The target is a YhcG N-terminal domain-containing protein from Eubacteriales, and the sequence used here may be just one domain of it. Its site is mostly helical, with a patch of aromatic and aliphatic side chains beside a short loop and a polar stretch.

Target sequence: MADREVGFVVNDEYKAWIETIKSKIKHSQIKASVKVNYEMLDLYWDIGRDIVAKQKHAKWGDAFLTTMSRDLKKTFPNMSGFSVQNLKSIRYWYRFYNSDENGLQAVSQFAV

The binder is an antibody Fv, starting as: VH: EVQLQESGPSLVKPSQTLSLTCSVTGDSINILFWSWIRKFPGNKLEYMGYIDILGRSEYHPSLKSRISITRDTSKNQHYLQLSSVTTEDTATYYCANLNEPYWGEGTLVTVSA VL: DIVLTQSPATLSVTPGDSVSLSCRASQSVSTDLHWYQQKSHESPRLLIKYASTLDSGIPSRFSGSGSGTDFTLSINSVETEDFGMYFCQQSYEMPYTFGGGTKLEIK

Structure prediction before any mutation:
Amino acid sequence: MADREVGFVVNDEYKAWIETIKSKIKHSQIKASVKVNYEMLDLYWDIGRDIVAKQKHAKWGDAFLTTMSRDLKKTFPNMSGFSVQNLKSIRYWYRFYNSDENGLQAVSQFAV
Amino acid sequence: EVQLQESGPSLVKPSQTLSLTCSVTGDSINILFWSWIRKFPGNKLEYMGYIDILGRSEYHPSLKSRISITRDTSKNQHYLQLSSVTTEDTATYYCANLNEPYWGEGTLVTVSA
Amino acid sequence: DIVLTQSPATLSVTPGDSVSLSCRASQSVSTDLHWYQQKSHESPRLLIKYASTLDSGIPSRFSGSGSGTDFTLSINSVETEDFGMYFCQQSYEMPYTFGGGTKLEIK
């Protein structure tokens, strides 16, 4: 029983999607460096929602988070928070505040 | 780059409230969760709980009735309060993020009459 | 909460010996199981993440295996700097939990 690696194969959907994430991070960096933490909250919500959606609809397993972590660390080497576990925590955070219903309903229940 | 430092009293009397501060320095804007962990004299580790970026906390069930984890985002600080302490709460207390991970240096708190 | 049970509690070895440490989870944690080393008067140090991935800067004599509920940390040819405490930690669900620890000590 040798080591088994179930890897994610990078495809055109992933390549296009990861570029949108990189753009959102870059935009949020500019806003956060000047303004309030709320832009980073919006970013984390978007990332968490996208991760959940890709796993549900595009059948991406957790292995793509390793690829995503690597890509983000390469693009933003001076930023912390792009570990695989932090990406999973963003997904957990989104799921916690987003019930099986509308995400706004879940956020309103726990934001107070 | 990110550094964590615990501070607070090193000696607390039984029945009092243990209060500790974690000061975070460095680029931590992307960190969602801040945790408190303690190590008992038998070298056992206990994950006490965490606070998220929205200020919501979750606690280890055994501590739920006497623990509070809070924050002050303007000071980039997180706080641990543990009420009604006994000598069994003597431990080294760490603030941490277990995702990257980052660990503070730890602070020994002794509960003694 | 997910309980992690480590065995043995203490492992006495001579430098050069090879050893395996066990961590068993009360329910499946997939591969979300990590191994820490803690020496006296130091903060914990991540060794293995996600059951089998060496953290940066960790010697190749350390390795990890397992998934689901049964996990193993192996040290090939123990060195004197390896003595100390070893903890497993799960990140499958909040709150995270730690195993009870295994003390690796010189025989």

Every structure and outcome described here is a computational prediction, judged at the interface, and none is a measurement. Numbering is sequential along each chain. Binder residues are marked heavy or light, and unmarked residues belong to the target.

At the outset, heavy Leu32, Ile53 and Leu54 cover the patch around target Leu41, Tyr44 and Trp93. Heavy Asn99 and Glu100 meet the target loop at Ser83, while the light chain gathers around target Gln85 and Lys88. Each variant is compared with the parent, the best design so far.

Heavy I53L moves a methyl branch on a CDR-H2 residue that lies against Leu41, Tyr44 and Trp93. The calculation has no clear preference, so the parent stays. Leucine keeps Leu41 and Tyr44 but leaves Trp93, and the heavy Ile29 backbone loses its hydrogen bond to Tyr44. Either isomer apparently serves in this setting.

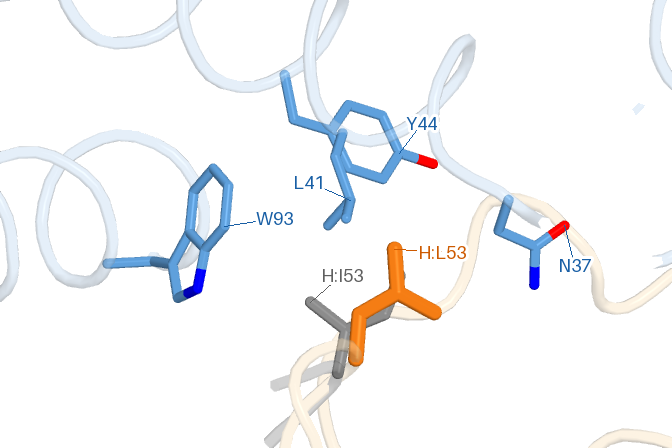
Heavy I53L, with the old side chain gray, the new one orange, and target Asn37, Leu41, Tyr44 and Trp93 blue. The close-ups each come from a single predicted structure, whose polar contacts are dashed; the text counts only contacts that most of the models share.

Next door, heavy D52N neutralizes an aspartate that rests on Trp93 and hydrogen-bonds to Tyr97. This variant is expected to be a weaker binder. No reliable pose emerges, but since the side chains are nearly the same size, the carboxylate may matter as a better acceptor for the tyrosine hydroxyl.

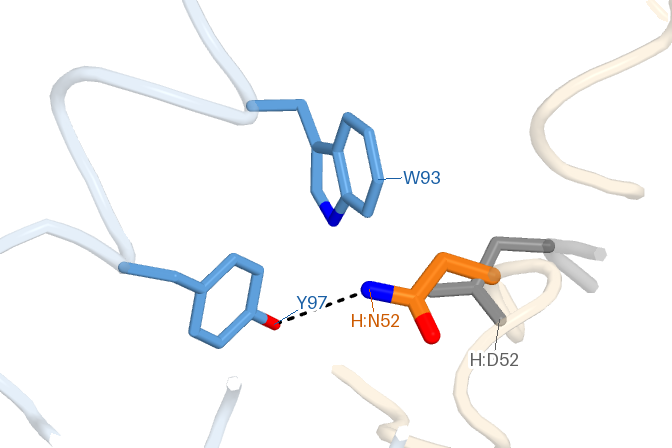
Heavy D52N beside target Trp93 and Tyr97.

Light H34F/Y96L replaces a histidine that grazes Gln85 and a tyrosine that hydrogen-bonds to it. The pair is disfavored by the calculation, and the complex cannot be modelled with confidence. Nonpolar groups may leave the glutamine amide short of partners, though neither edit can be blamed alone.

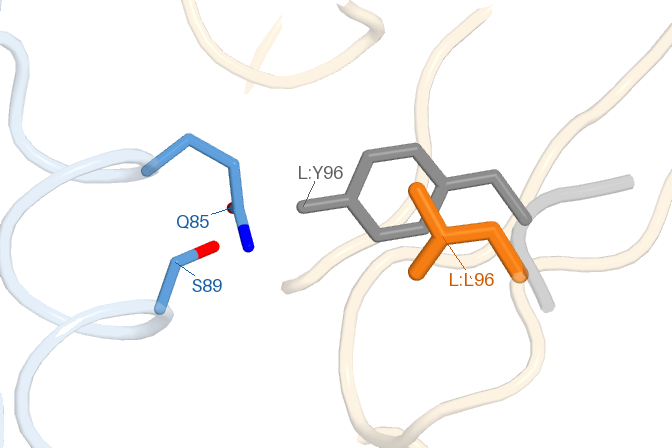
Light Y96L near target Gln85 and Ser89.

Heavy N30Q/light Y50E alters both chains. The CDR-H1 asparagine hydrogen-bonds to Tyr44, Ser80 and Asn86, and the CDR-L2 tyrosine touches Val84 and hydrogen-bonds to Gln85. The variant is expected to be a stronger binder and becomes the parent. Of those contacts, heavy Gln30 keeps only a backbone bond to Tyr44, and light Glu50 only the packing against Val84. Elsewhere, heavy Leu32 gains Trp93 and light His34 settles against Gln85, while other CDR-H1 backbone bonds disappear. Repacking may outweigh the lost bonds, but the credit cannot be divided between the edits.

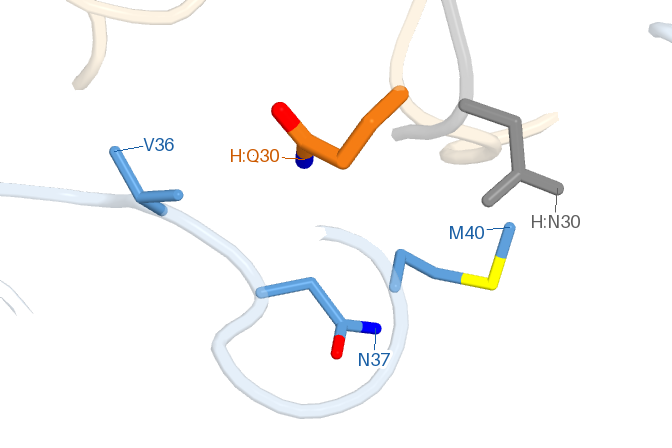
Heavy N30Q near target Val36, Asn37 and Met40, with the old binder laid onto the new pose.

Heavy Y102F takes the hydroxyl from a CDR-H3 tyrosine that hydrogen-bonds to Ser80. Predicted binding is about the same, and the edit is not kept. The ring now leans on Ser80 and heavy Gln30 reaches Met79, so packing may make up for the bond.

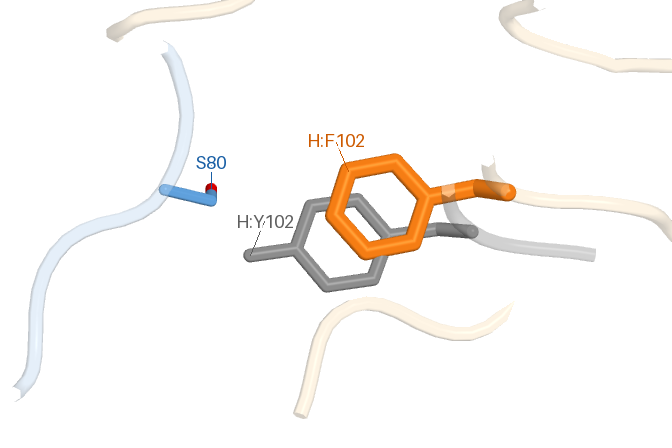
Heavy Y102F beside target Ser80.

Heavy I29S puts a small polar residue in place of an isoleucine that touches Met79 in this parent. The calculation finds little difference, and isoleucine stays. Serine only brushes Asn37 and Met40, which suggests that hydrophobic bulk here contributes little.

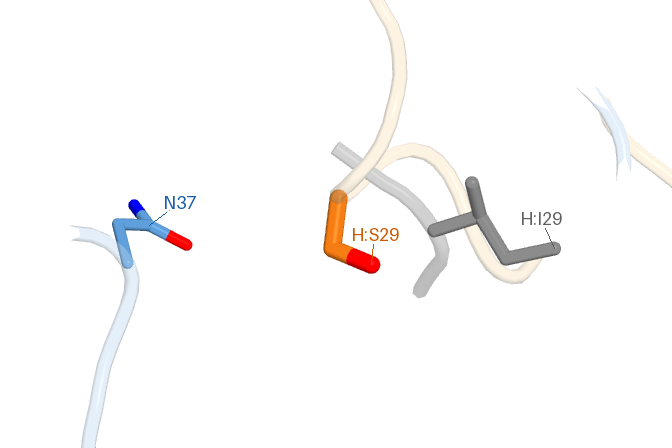
Heavy I29S near target Asn37, with the old binder laid onto the new pose.

Heavy N99Y enlarges a CDR-H3 residue that fits against Gln85 and Asn86, hydrogen-bonds to Ser89, and bonds through its backbone to Ser83. A weaker binder is expected. Of these partners tyrosine retains only Gln85. The compact amide probably suits a polar space where a ring cannot reproduce the bonding geometry.

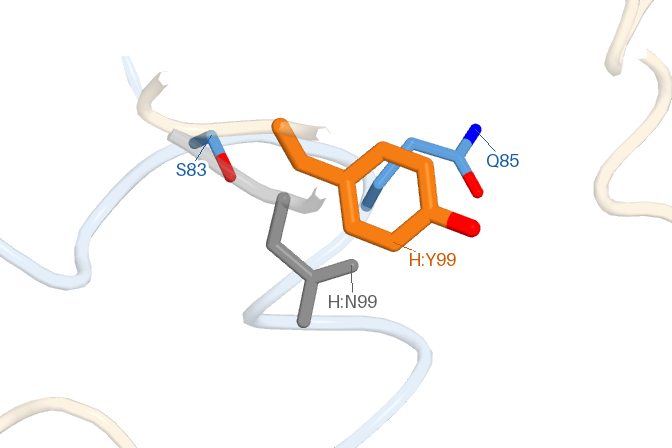
Heavy N99Y near target Ser83 and Gln85, with the old binder laid onto the new pose.

Heavy L54M changes a leucine in contact with Leu41, Trp93, Tyr97 and Val107. It is neither favored nor disfavored by the calculation, leaving the parent in place. Methionine holds all but Val107, so a flexible nonpolar chain seems an adequate cover for this patch.

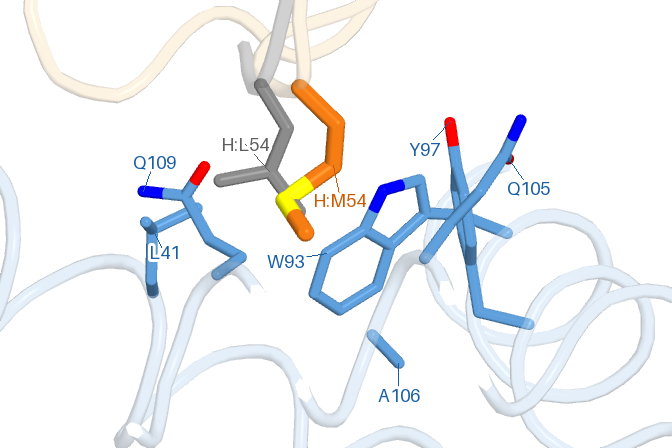
Heavy L54M among target Leu41, Trp93, Tyr97 and Ala106, with the old binder laid onto the new pose.

Heavy E58G/light E50Y removes a glutamate that hydrogen-bonds to Tyr92 and returns the glutamate lying against Val84 to tyrosine. This variant is expected to be a much weaker binder. Its placement on the target is too uncertain to yield contacts. Glycine might loosen CDR-H2, or the tyrosine might undo part of the earlier gain, and the pair cannot distinguish these possibilities.

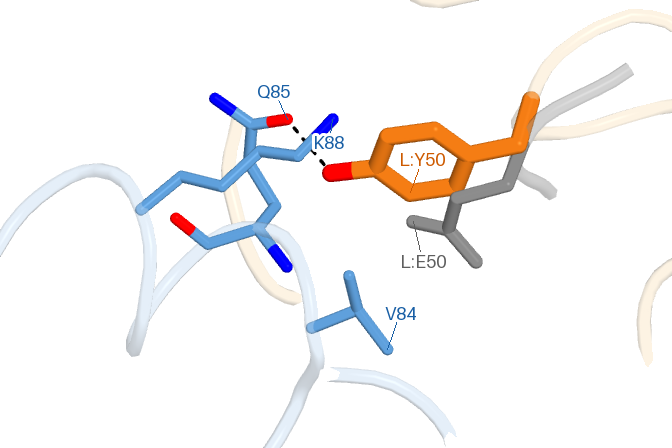
Light E50Y near target Val84, Gln85 and Lys88.

Light S91G deletes the side chain of a CDR-L3 serine that hydrogen-bonds to Gln85. Predicted binding hardly moves, and serine is retained. Glycine makes only glancing contact with Gln85, so this particular bond appears dispensable.

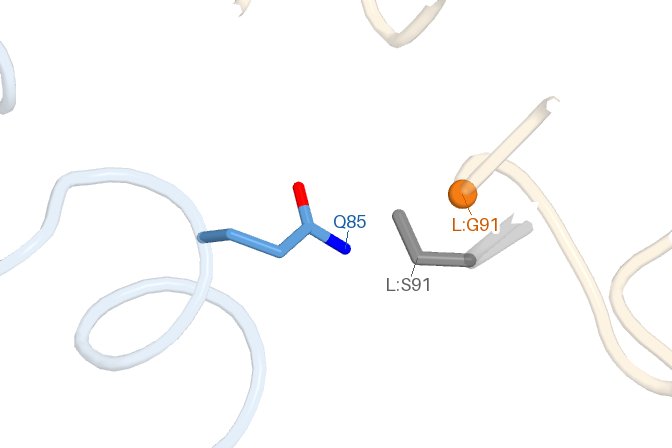
Light S91G beside target Gln85.

Heavy Q30V puts a short branched residue where glutamine bonds through its backbone to Tyr44. The calculation rates the two alike, and the parent stands. Valine keeps that bond, adds a backbone bond to Asn86, and nestles against Tyr44 and Gly81. A richer set of contacts need not mean a better prediction.

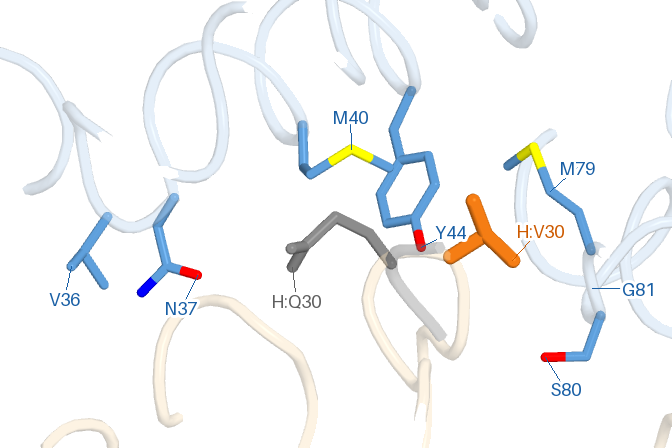
Heavy Q30V among target Asn37, Met40, Tyr44 and the Met79 to Gly81 segment.

Light P95L replaces a CDR-L3 proline that has no persistent contact with the target. The edit is favored by the calculation and is carried forward. Leucine makes no lasting contact either. Across the interface, heavy Ile29 gains Asn37, while heavy Leu32 loses Ser89 and heavy Ile53 loses Tyr44. These changes do not explain the gain, although releasing the proline's backbone constraint could let the loop settle differently.

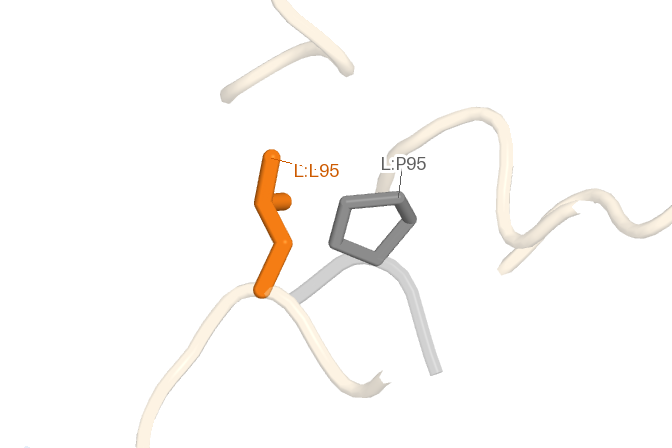
Light P95L, with no target residue close enough to be drawn.

Heavy I29P introduces a backbone constraint where isoleucine now touches Asn37 and Met40. The variant is expected to bind about as well as the parent and is set aside. The pose shifts, bringing proline against Ser80. Light Asp32 and light Glu50 gain hydrogen bonds to Gln85, while heavy Asn99 loses those to Asn86 and Ser89, and heavy Glu58 its bond to Tyr92. Gains and losses may roughly cancel.

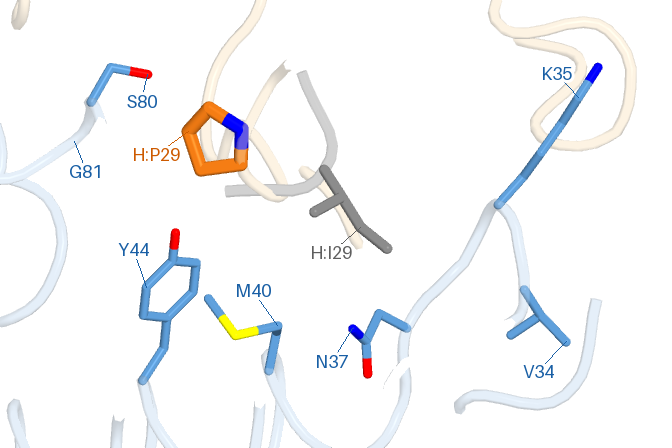
Heavy I29P with target residues including Asn37, Met40, Tyr44 and Ser80.

Heavy Y102E/light D32S replaces the tyrosine bonded to Ser80 and an aspartate that forms a salt bridge with Lys88 but also lies near the negative Asp62. The calculation is indifferent, and neither edit is kept. Heavy Glu102 has no stable partner, while light Ser32 hydrogen-bonds to Lys88. Relief of repulsion may help offset the lost salt bridge.

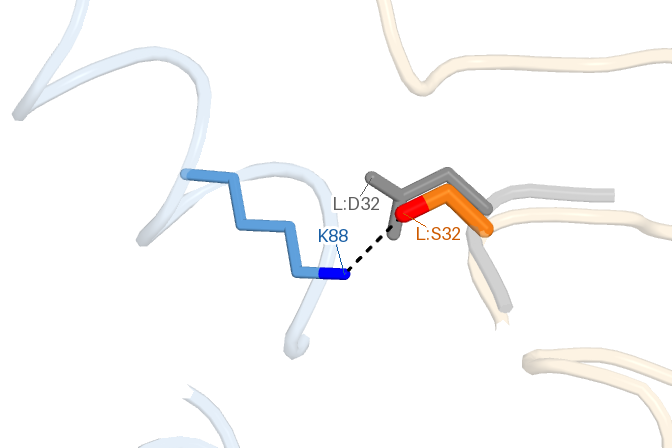
Light D32S beside target Lys88.

Heavy E58V removes the carboxylate that hydrogen-bonds to Tyr92. Expected binding is essentially unchanged, so glutamate remains. Valine does not engage the target consistently, and light Tyr96 gains a bond to Gln85. Loss of the Tyr92 bond alone is therefore an unlikely explanation for the large penalty of heavy E58G/light E50Y.

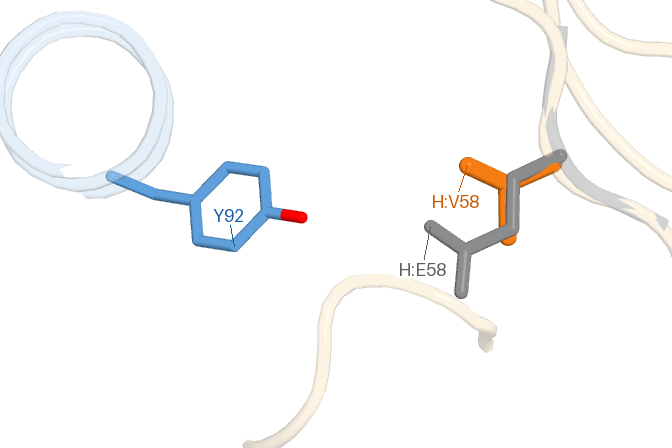
Heavy E58V near target Tyr92.

Heavy L32F places an aromatic ring where leucine sits against Tyr44, Ile90 and Trp93. The calculation disfavors it. Phenylalanine touches the same residues, but heavy Tyr102 loses its bond to Ser80. Since that bond was expendable in other variants, the contacts offer little explanation, and the ring may simply be too bulky.

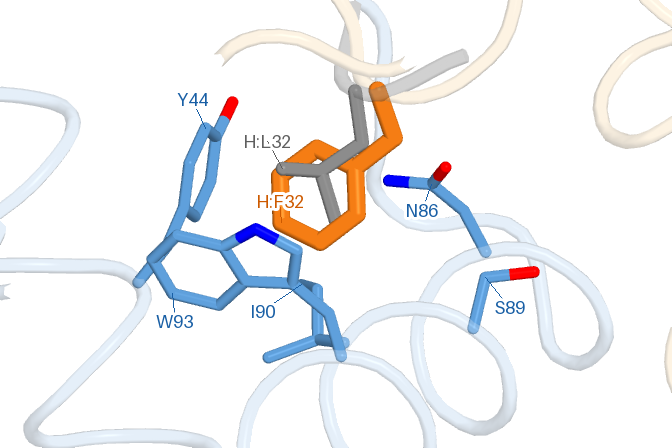
Heavy L32F among target Tyr44, Asn86, Ser89, Ile90 and Trp93.

Heavy I29Q/light D32L makes the residue touching Asn37 and Met40 polar, and the salt-bridge partner of Lys88 nonpolar. The variant comes out level with the parent in the calculation and is not adopted. Heavy Gln29 only skims Asn37, while light Leu32 lies against Val84 and Lys88. Packing along the lysine's hydrocarbon stem may substitute for charge pairing.

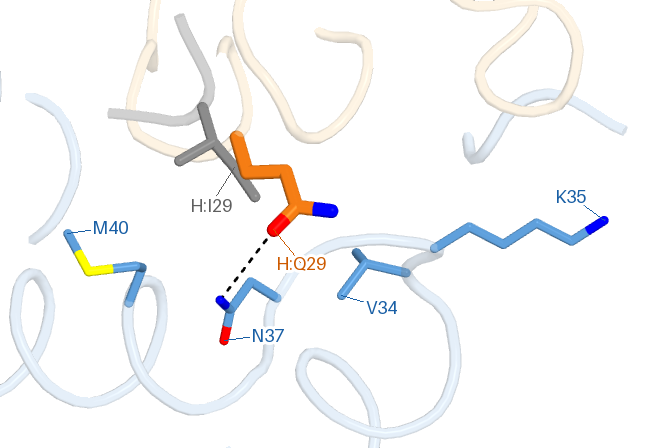
Heavy I29Q near target Val34, Lys35, Asn37 and Met40.

Heavy I53L recurs in a parent whose isoleucine touches Leu41 and Trp93 but no longer Tyr44. Here the variant is expected to be a stronger binder, and the edit is kept. Leucine has the same partners, but CDR-H1 contacts rearrange. Heavy Asp27 hydrogen-bonds to Ser80, heavy Ser28 does so to Asn37, and heavy Gln30 trades its Tyr44 bond for contact with Asn37, as heavy Ile29 lets go. Because this edit was neutral in the starting design, its benefit probably depends on the intervening changes.

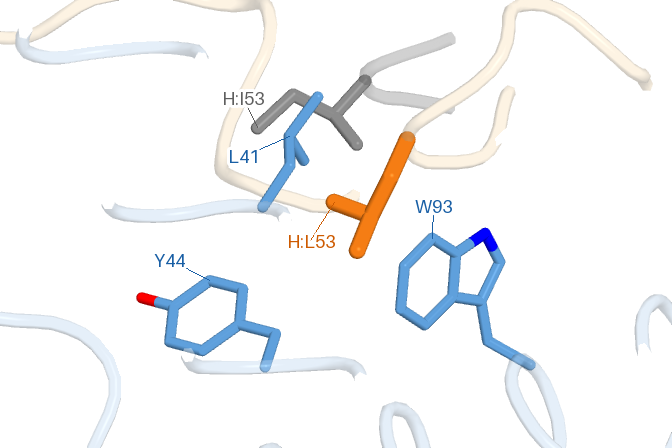
Heavy I53L beside target Leu41, Tyr44 and Trp93.

The best design overall combines heavy N30Q/I53L with light Y50E/P95L. It has a confidently modelled interface and is expected to be a much stronger binder than the starting Fv.

Final sequence: VH: EVQLQESGPSLVKPSQTLSLTCSVTGDSIQILFWSWIRKFPGNKLEYMGYIDLLGRSEYHPSLKSRISITRDTSKNQHYLQLSSVTTEDTATYYCANLNEPYWGEGTLVTVSA VL: DIVLTQSPATLSVTPGDSVSLSCRASQSVSTDLHWYQQKSHESPRLLIKEASTLDSGIPSRFSGSGSGTDFTLSINSVETEDFGMYFCQQSYEMLYTFGGGTKLEIK

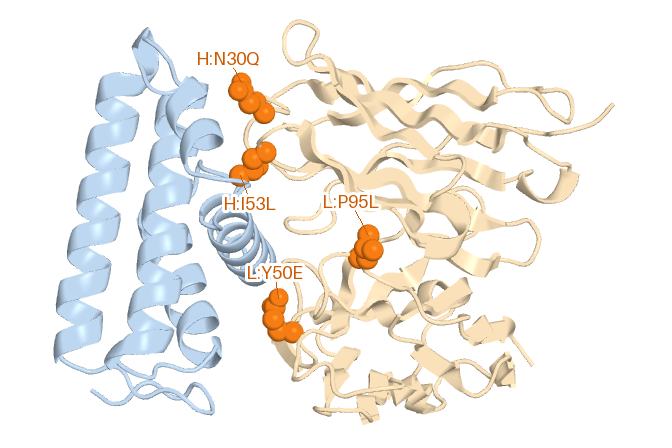
The final complex, with the target pale blue, the binder pale orange, and side chains that differ from the start as orange spheres.

For this target, the predictions favor aliphatic side chains over the patch formed by Leu41, Trp93 and Tyr97, with leucine at heavy 53 and leucine or methionine at heavy 54. Heavy Phe33 also lies against Trp93, though it was never varied. Compact polar residues appear to anchor this packing: aspartate at heavy 52 for Tyr97, and asparagine at heavy 99 for Ser83, Asn86 and Ser89. Glutamine at heavy 30, finally facing Asn37, is favored together with glutamate at light 50 against Val84, and valine at heavy 30 did as well when tried. Leucine at light 95 seems to help indirectly.

Heavy 29, 58 and 102 and light 32 and 91 each accept some substitution at little predicted cost. The calculation argues against aromatic bulk at heavy 32 or 99, a neutral amide at heavy 52, the joint removal of polar groups at light 34 and 96, and above all glycine at heavy 58 combined with tyrosine at light 50.